Interviewer: The target is bS6, a protein of the bacterial small ribosomal subunit, and the binder is a nanobody.

The target sequence: MPLYEHVMIARQDLSNTQAEGLIEHFGTVLSDNGGKLVDHEYWGVKTMAYKINKNRKGHYAFLRSDAPAPAVHEMERLMRLHDDVMRVLTIKVDEHAELPSVQMQKREERGDRRERR

The starting nanobody: QVQLQESGGGLVQAGGSLRLSCAASGGFSIRFIMAWFRQAPGKAREFAAGINLIDGDTDYEDSVKGRFTISRDNAKNTMYLQMNSLKPEDTAVYYCAAIDGLNVPIGSPESEFDYWGKGTQVTVSS

Predicted structure:
Amino acid sequence: MPLYEHVMIARQDLSNTQAEGLIEHFGTVLSDNGGKLVDHEYWGVKTMAYKINKNRKGHYAFLRSDAPAPAVHEMERLMRLHDDVMRVLTIKVDEHAELPSVQMQKREERGDRRERR
Amino acid sequence: QVQLQESGGGLVQAGGSLRLSCAASGGFSIRFIMAWFRQAPGKAREFAAGINLIDGDTDYEDSVKGRFTISRDNAKNTMYLQMNSLKPEDTAVYYCAAIDGLNVPIGSPESEFDYWGKGTQVTVSS
Repeated sequence: MPLYEHVMIARQDLSNTQAEGLIEHFGTVLSDNGGKLVDHEYWGVKTMAYKINKNRKGHYAFLRSDAPAPAVHEMERLMRLHDDVMRVLTIKVDEHAELPSVQMQKREERGDRRERR
Repeated sequence: QVQLQESGGGLVQAGGSLRLSCAASGGFSIRFIMAWFRQAPGKAREFAAGINLIDGDTDYEDSVKGRFTISRDNAKNTMYLQMNSLKPEDTAVYYCAAIDGLNVPIGSPESEFDYWGKGTQVTVSS
């Protein structure tokens, strides 16, 4: 099946847990439509280049899918309708990018900082 | 392996326009920063324009601001550089480049970019 990468940006005022719950929700949408959420990364709250609905920041989530185009289209449709999702971007890829991404590597390094070691 | 392929270069009269394309394949990711660099004869390769593929944030070298516009088409995994009001000093080989990382400034030095195309010649005649 085709391979895709997605970025979902959720509104700033959600908790981290709520934003991560959106990833699980849309992973279920993919599986209900014959696709698969292969993997994901929650990148945390990041500053956007411009405001969306008066927000300068949003929760960024990176998703990798192995799915037929109709499943991706349905997930995207539901993402665009969701009150908490501000933006969704999808590209079709030849292969999935290596994980963990630079984003997650920097998060792990920050969590492993000098404070205890 | 990530591959970048430029097209759209050529000869144009001063004041004219060209649109460069950079098609990406092979391990390419939406999380990449993409940029155009250019190298005029006898000069170092320098940043011209860059784009964050996720949020569309852009950066431009001062001499091209207002004349060049960088954009992307995520459906085709292609980045564009629309070059208007071209001047003879815009004559250069234009390179498409990419780096993995949203935390990297769009206008990063050449040494930060890991993936490069072969370049396309743009020549602006008087």

Where is the site?

Designer: It spans the target's strands, including V7, W43, F62, L89 and I91, and nearby loops. Numbering runs sequentially along each chain, without an antibody scheme. Every structure and outcome here is a prediction, with no measured affinity behind it.

Interviewer: What does I54R+D55L do in the binder's CDR2?

Designer: The modelled interaction gets weaker. Originally, I54 rests against target V7 and L89, while D55 touches target A49 and has a backbone hydrogen bond with R87. The variant has no reliable placement. Arginine may suit that greasy patch poorly, but either mutation could be responsible.

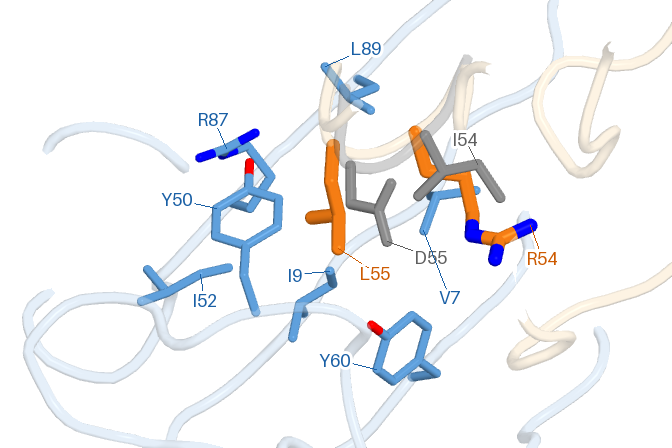
I54R+D55L near target V7, R87 and L89, with old side chains gray, new ones orange and target residues blue. Each close-up shows one of several predicted models, with close polar atoms joined by dashes; only those that persist from model to model count as bonds in the text.

Interviewer: And I54T alone?

Designer: It is a predicted loss, with no dependable pose. Threonine is smaller and more polar than isoleucine, so it probably covers target V7 and L89 less well.

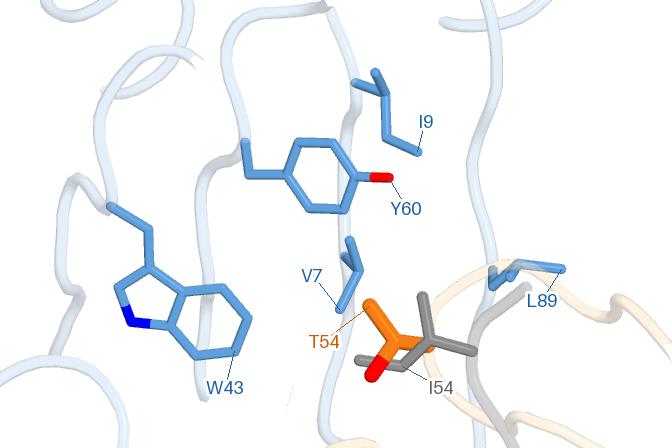
I54T beside target V7, W43 and L89.

Interviewer: How does G26T+S29G fare in CDR1?

Designer: It is inferior to the start by the score. G26 has a backbone hydrogen bond with target D94, and S29 bonds to target E5. Glycine removes the serine hydroxyl and threonine may restrict the backbone, but the new pose is too uncertain to tell.

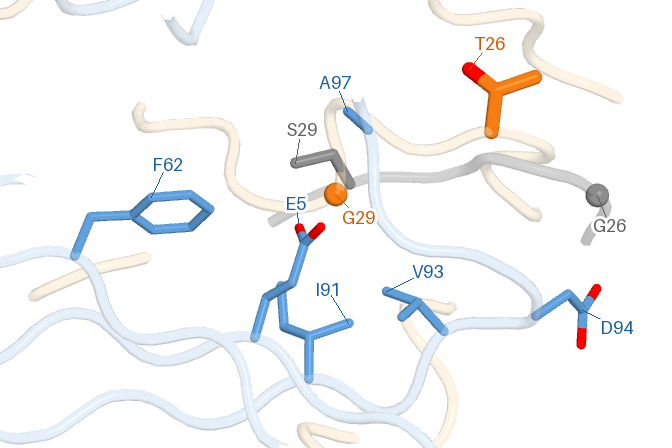
G26T+S29G with target E5, I91 and D94.

Interviewer: What about G56E in CDR2?

Designer: The modelled interaction gets much stronger, making this the current lead. Glycine has no regular partner, while glutamate grazes target R87. The binder shifts: its R31 trades target S101 for L99 and a hydrogen bond to P100's backbone, and its D55 bonds to target Y60. Charge attraction may encourage that rearrangement.

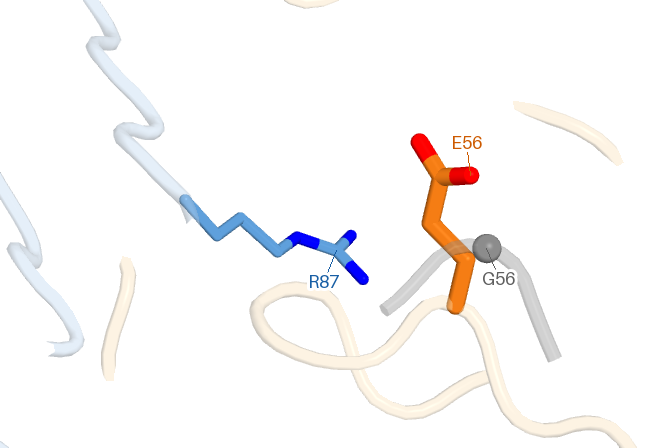
G56E beside target R87.

Interviewer: What happens with F28P+D57L?

Designer: A large predicted loss follows. In the current lead, F28 lies against target I91 and D57 against target A49, whereas the variant cannot be placed reliably. Proline may distort CDR1, though this trial doesn't isolate it.

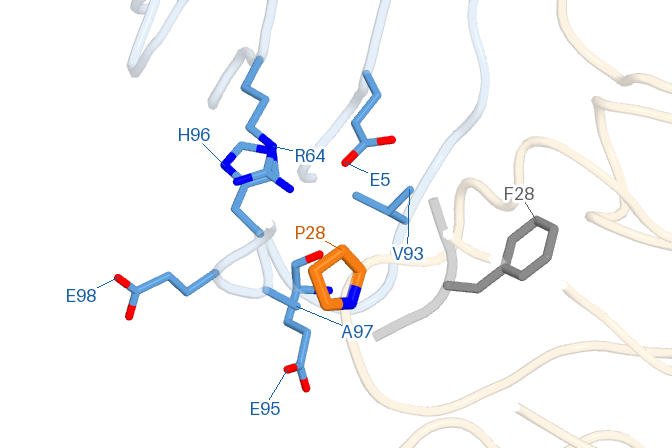
F28P laid onto the earlier pose, near target E5, V93 and E95.

Interviewer: And D55M+D100Y?

Designer: The pair is superior by the score and is carried forward. Methionine gives up hydrogen bonds to target A49 and Y60 to nestle against M48 and Y60. In CDR3, D100 only skims the target, while tyrosine covers its L99 and P100. As the pose shifts, Y100 gains a hydrogen bond to P100's backbone and binder R31 loses one. Added nonpolar contact plausibly helps.

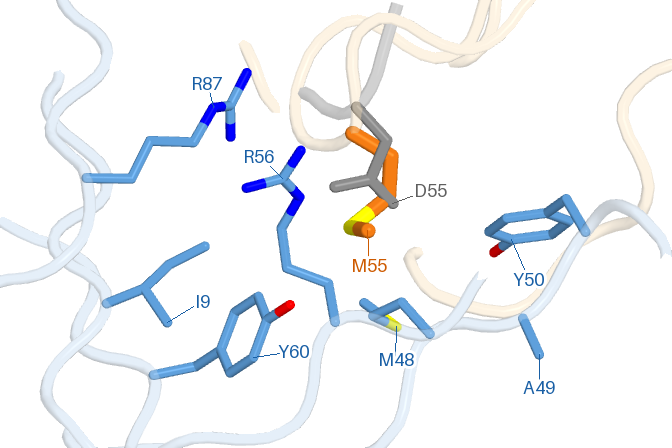
D55M among target M48, A49 and Y60.

Interviewer: What comes of R31E+I54L?

Designer: The modelled interaction becomes far weaker. R31 has a salt bridge to target E41 and lies along W43, F62 and L99; glutamate keeps none of this. Position 54 retains target V7 but exchanges W43 and Y60 for I9 and L89. The binder moves, losing CDR1 hydrogen bonds from G26 and S29. Both mutations may contribute.

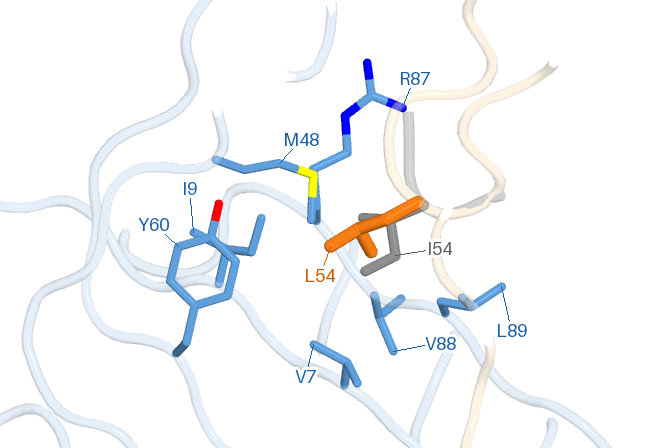
I54L near target V7, I9 and L89, with the old binder laid onto the new pose.

Interviewer: What about I54L+N103V?

Designer: It is far inferior by the score, with no trustworthy pose. Binder N103 has no lasting contact here, so suspicion falls on leucine's different branching against target V7, W43 and Y60. Valine could also disturb CDR3.

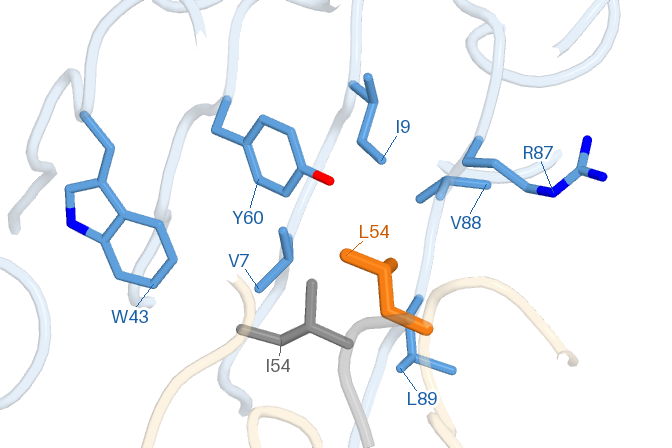
I54L with target V7, W43 and Y60.

Interviewer: How does E112R+F113Y do in CDR3?

Designer: It brings a predicted gain and joins the current lead. Binder E112 brushes target R113, and neither new residue touches the target consistently, nor does the old F113. Binder M55 gains a backbone-to-backbone hydrogen bond with target A49, but contacts at the mutated positions don't explain the result.

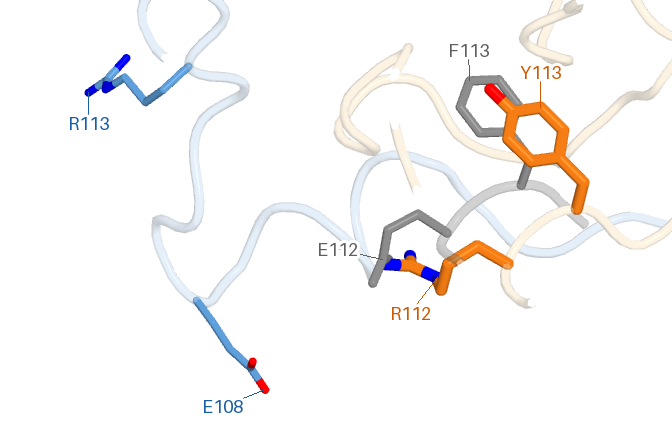
E112R+F113Y with target E108 and R113.

Interviewer: And I30L+V104K?

Designer: The modelled interaction gets stronger, so both stay. Leucine keeps the backbone hydrogen bond to target E5 and contact with I91, leaning on E5 instead of V7, F62 and L89. Unlike valine, K104 reaches target E108, where positive charge should suit. Binder P105 also meets E108, and E56 bonds to target Y50. The credit can't be divided.

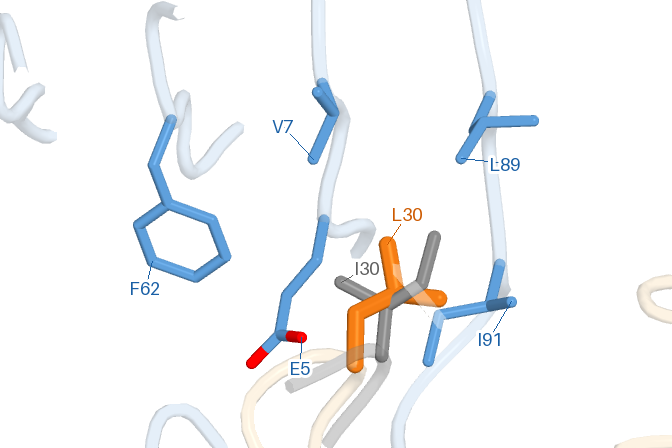
I30L among target E5, F62 and I91.

Interviewer: What does D57E+P105E give?

Designer: It gives a predicted loss. Either acid at 57 only grazes target A49. P105 rests on target E108 and R110, but glutamate disengages, and binder R112 loses the salt bridge it now makes with E108. Repulsion from that acidic stretch is a plausible cause.

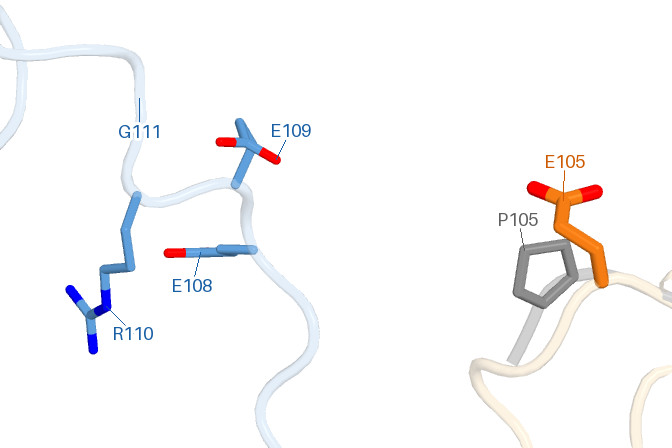
P105E near target E108, E109 and R110.

Interviewer: How about F28D+N103G?

Designer: By the score it is far inferior, and its placement is uncertain. The mutations remove the ring lying on target I91 and the asparagine that now bonds to target Q105's backbone. Aspartate is probably a poor neighbor for isoleucine, and glycine may loosen CDR3.

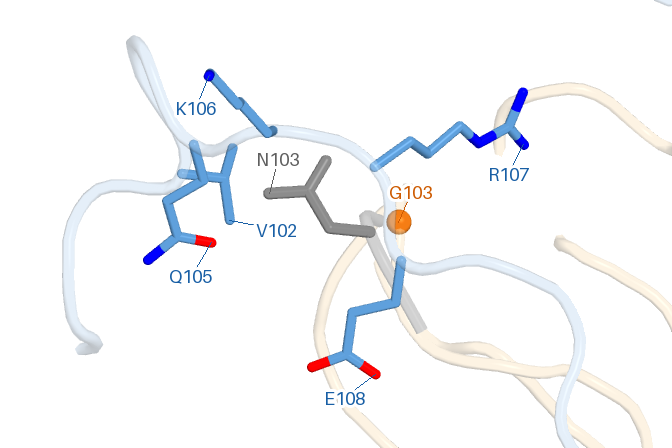
N103G laid onto the earlier pose, near target V102, Q105 and E108.

Interviewer: And R31N+P105Q?

Designer: The modelled interaction weakens sharply. In the current lead, R31 forms a salt bridge with target E5 and stretches across W43, F62 and L99. Asparagine, seemingly too short, merely brushes the two rings. Q105 loses proline's contacts with target E108 and R110, and the pose shifts, so both regions suffer.

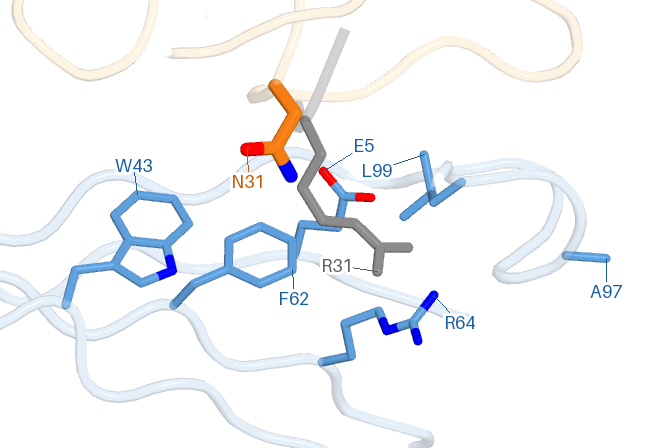
R31N with target E5, W43, F62 and L99.

Interviewer: What does G107M do?

Designer: It is about level by the score and isn't kept. Neither residue holds a target contact. Binder P105 and R112 both lose target E108, suggesting that those contacts are dispensable.

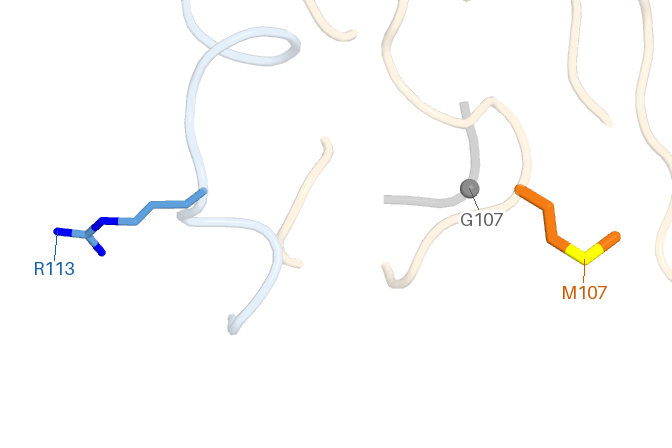
G107M with target R113.

Interviewer: And I54L+G107R?

Designer: The result is a predicted loss. Leucine meets the same target V7, W43 and Y60 as isoleucine, and position 107 still has no partner, so local contacts explain little. Elsewhere, the losses include binder R31's salt bridge to target E5, perhaps reflecting a subtly different fit.

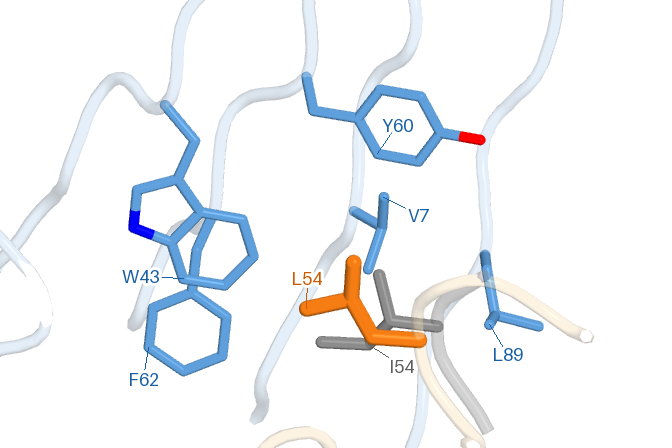
I54L among target V7, W43, Y60 and F62.

Interviewer: How does Y100M+N103S compare?

Designer: The modelled interaction is weaker. Methionine loses tyrosine's contacts with target L99, P100 and V102, including the hydrogen bond. Serine skims target E108 where asparagine bonds to Q105's backbone. The binder shifts, and its R31 leaves target E5 and W43. The original pair may help hold this target loop.

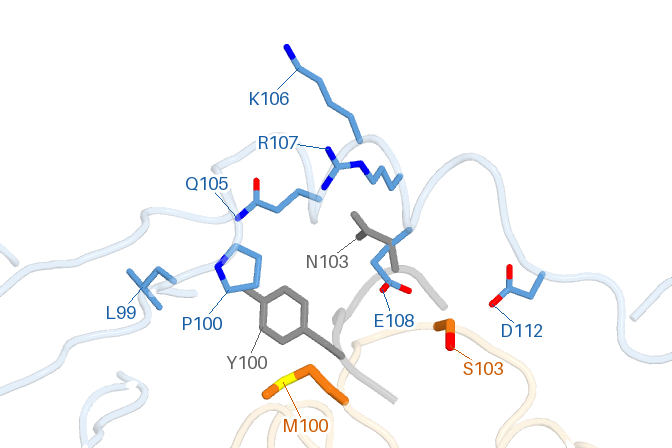
Y100M+N103S near target L99, P100, Q105 and E108.

Interviewer: What about S29G+E56K?

Designer: The predicted loss is large. Glycine forfeits serine's hydrogen bond to target E5. Lysine still touches target Y50 and R87, but replaces the salt bridge to R87 with a pairing of like charges. Binder F28 also loses target I91. Either mutation could hurt.

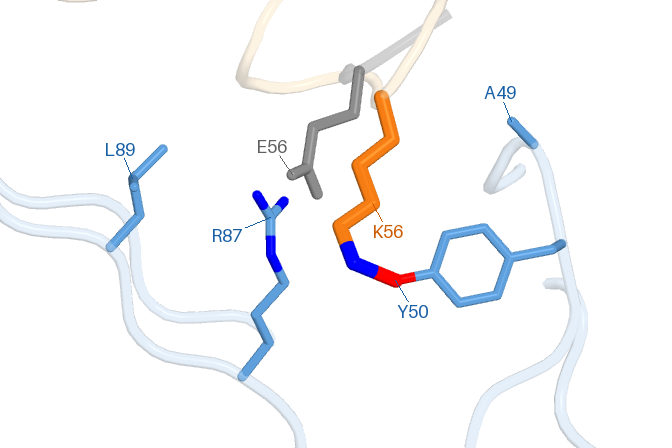
E56K beside target Y50 and R87.

Interviewer: Which design is best overall?

Designer: It carries I30L+D55M+G56E+D100Y+V104K+E112R+F113Y. It is far superior to the start by the score, with a confidently predicted interface.

Its sequence: QVQLQESGGGLVQAGGSLRLSCAASGGFSLRFIMAWFRQAPGKAREFAAGINLIMEDTDYEDSVKGRFTISRDNAKNTMYLQMNSLKPEDTAVYYCAAIYGLNKPIGSPESRYDYWGKGTQVTVSS

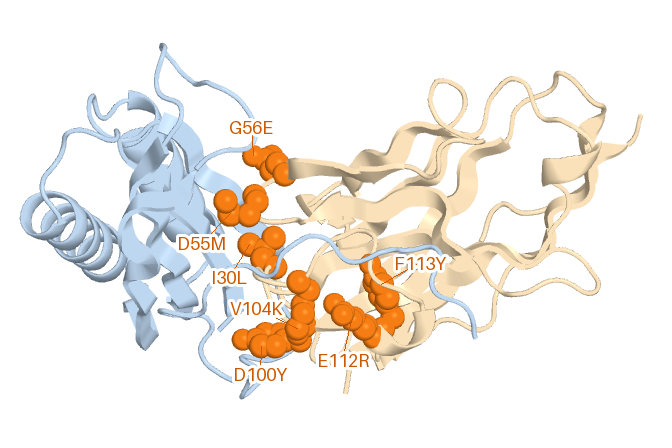
The whole final complex, with the target pale blue, the binder pale orange and side chains that differ from the start as orange spheres.

Interviewer: So what does this target want from a binder?

Designer: The predictions favor nonpolar cover over the strands, with polar bonds around it. In CDR1, that means a ring at 28 for target I91, serine at 29 for target E5, and a long arginine at 31 across target W43, F62 and L99. In CDR2, they favor isoleucine at 54 against target V7, W43 and Y60, methionine at 55, and an acid at 56 facing target R87, the only gain traced to a single mutation. In CDR3, they favor tyrosine at 100 on target L99 and P100, asparagine at 103 for target Q105's backbone, and lysine and proline at 104 and 105 near target E108.

The predictions disfavor threonine at 54. On the less certain evidence of paired mutations, they also argue against leucine or arginine there, replacing binder F28, S29 or R31, a positive charge at 56, and an acid at 105.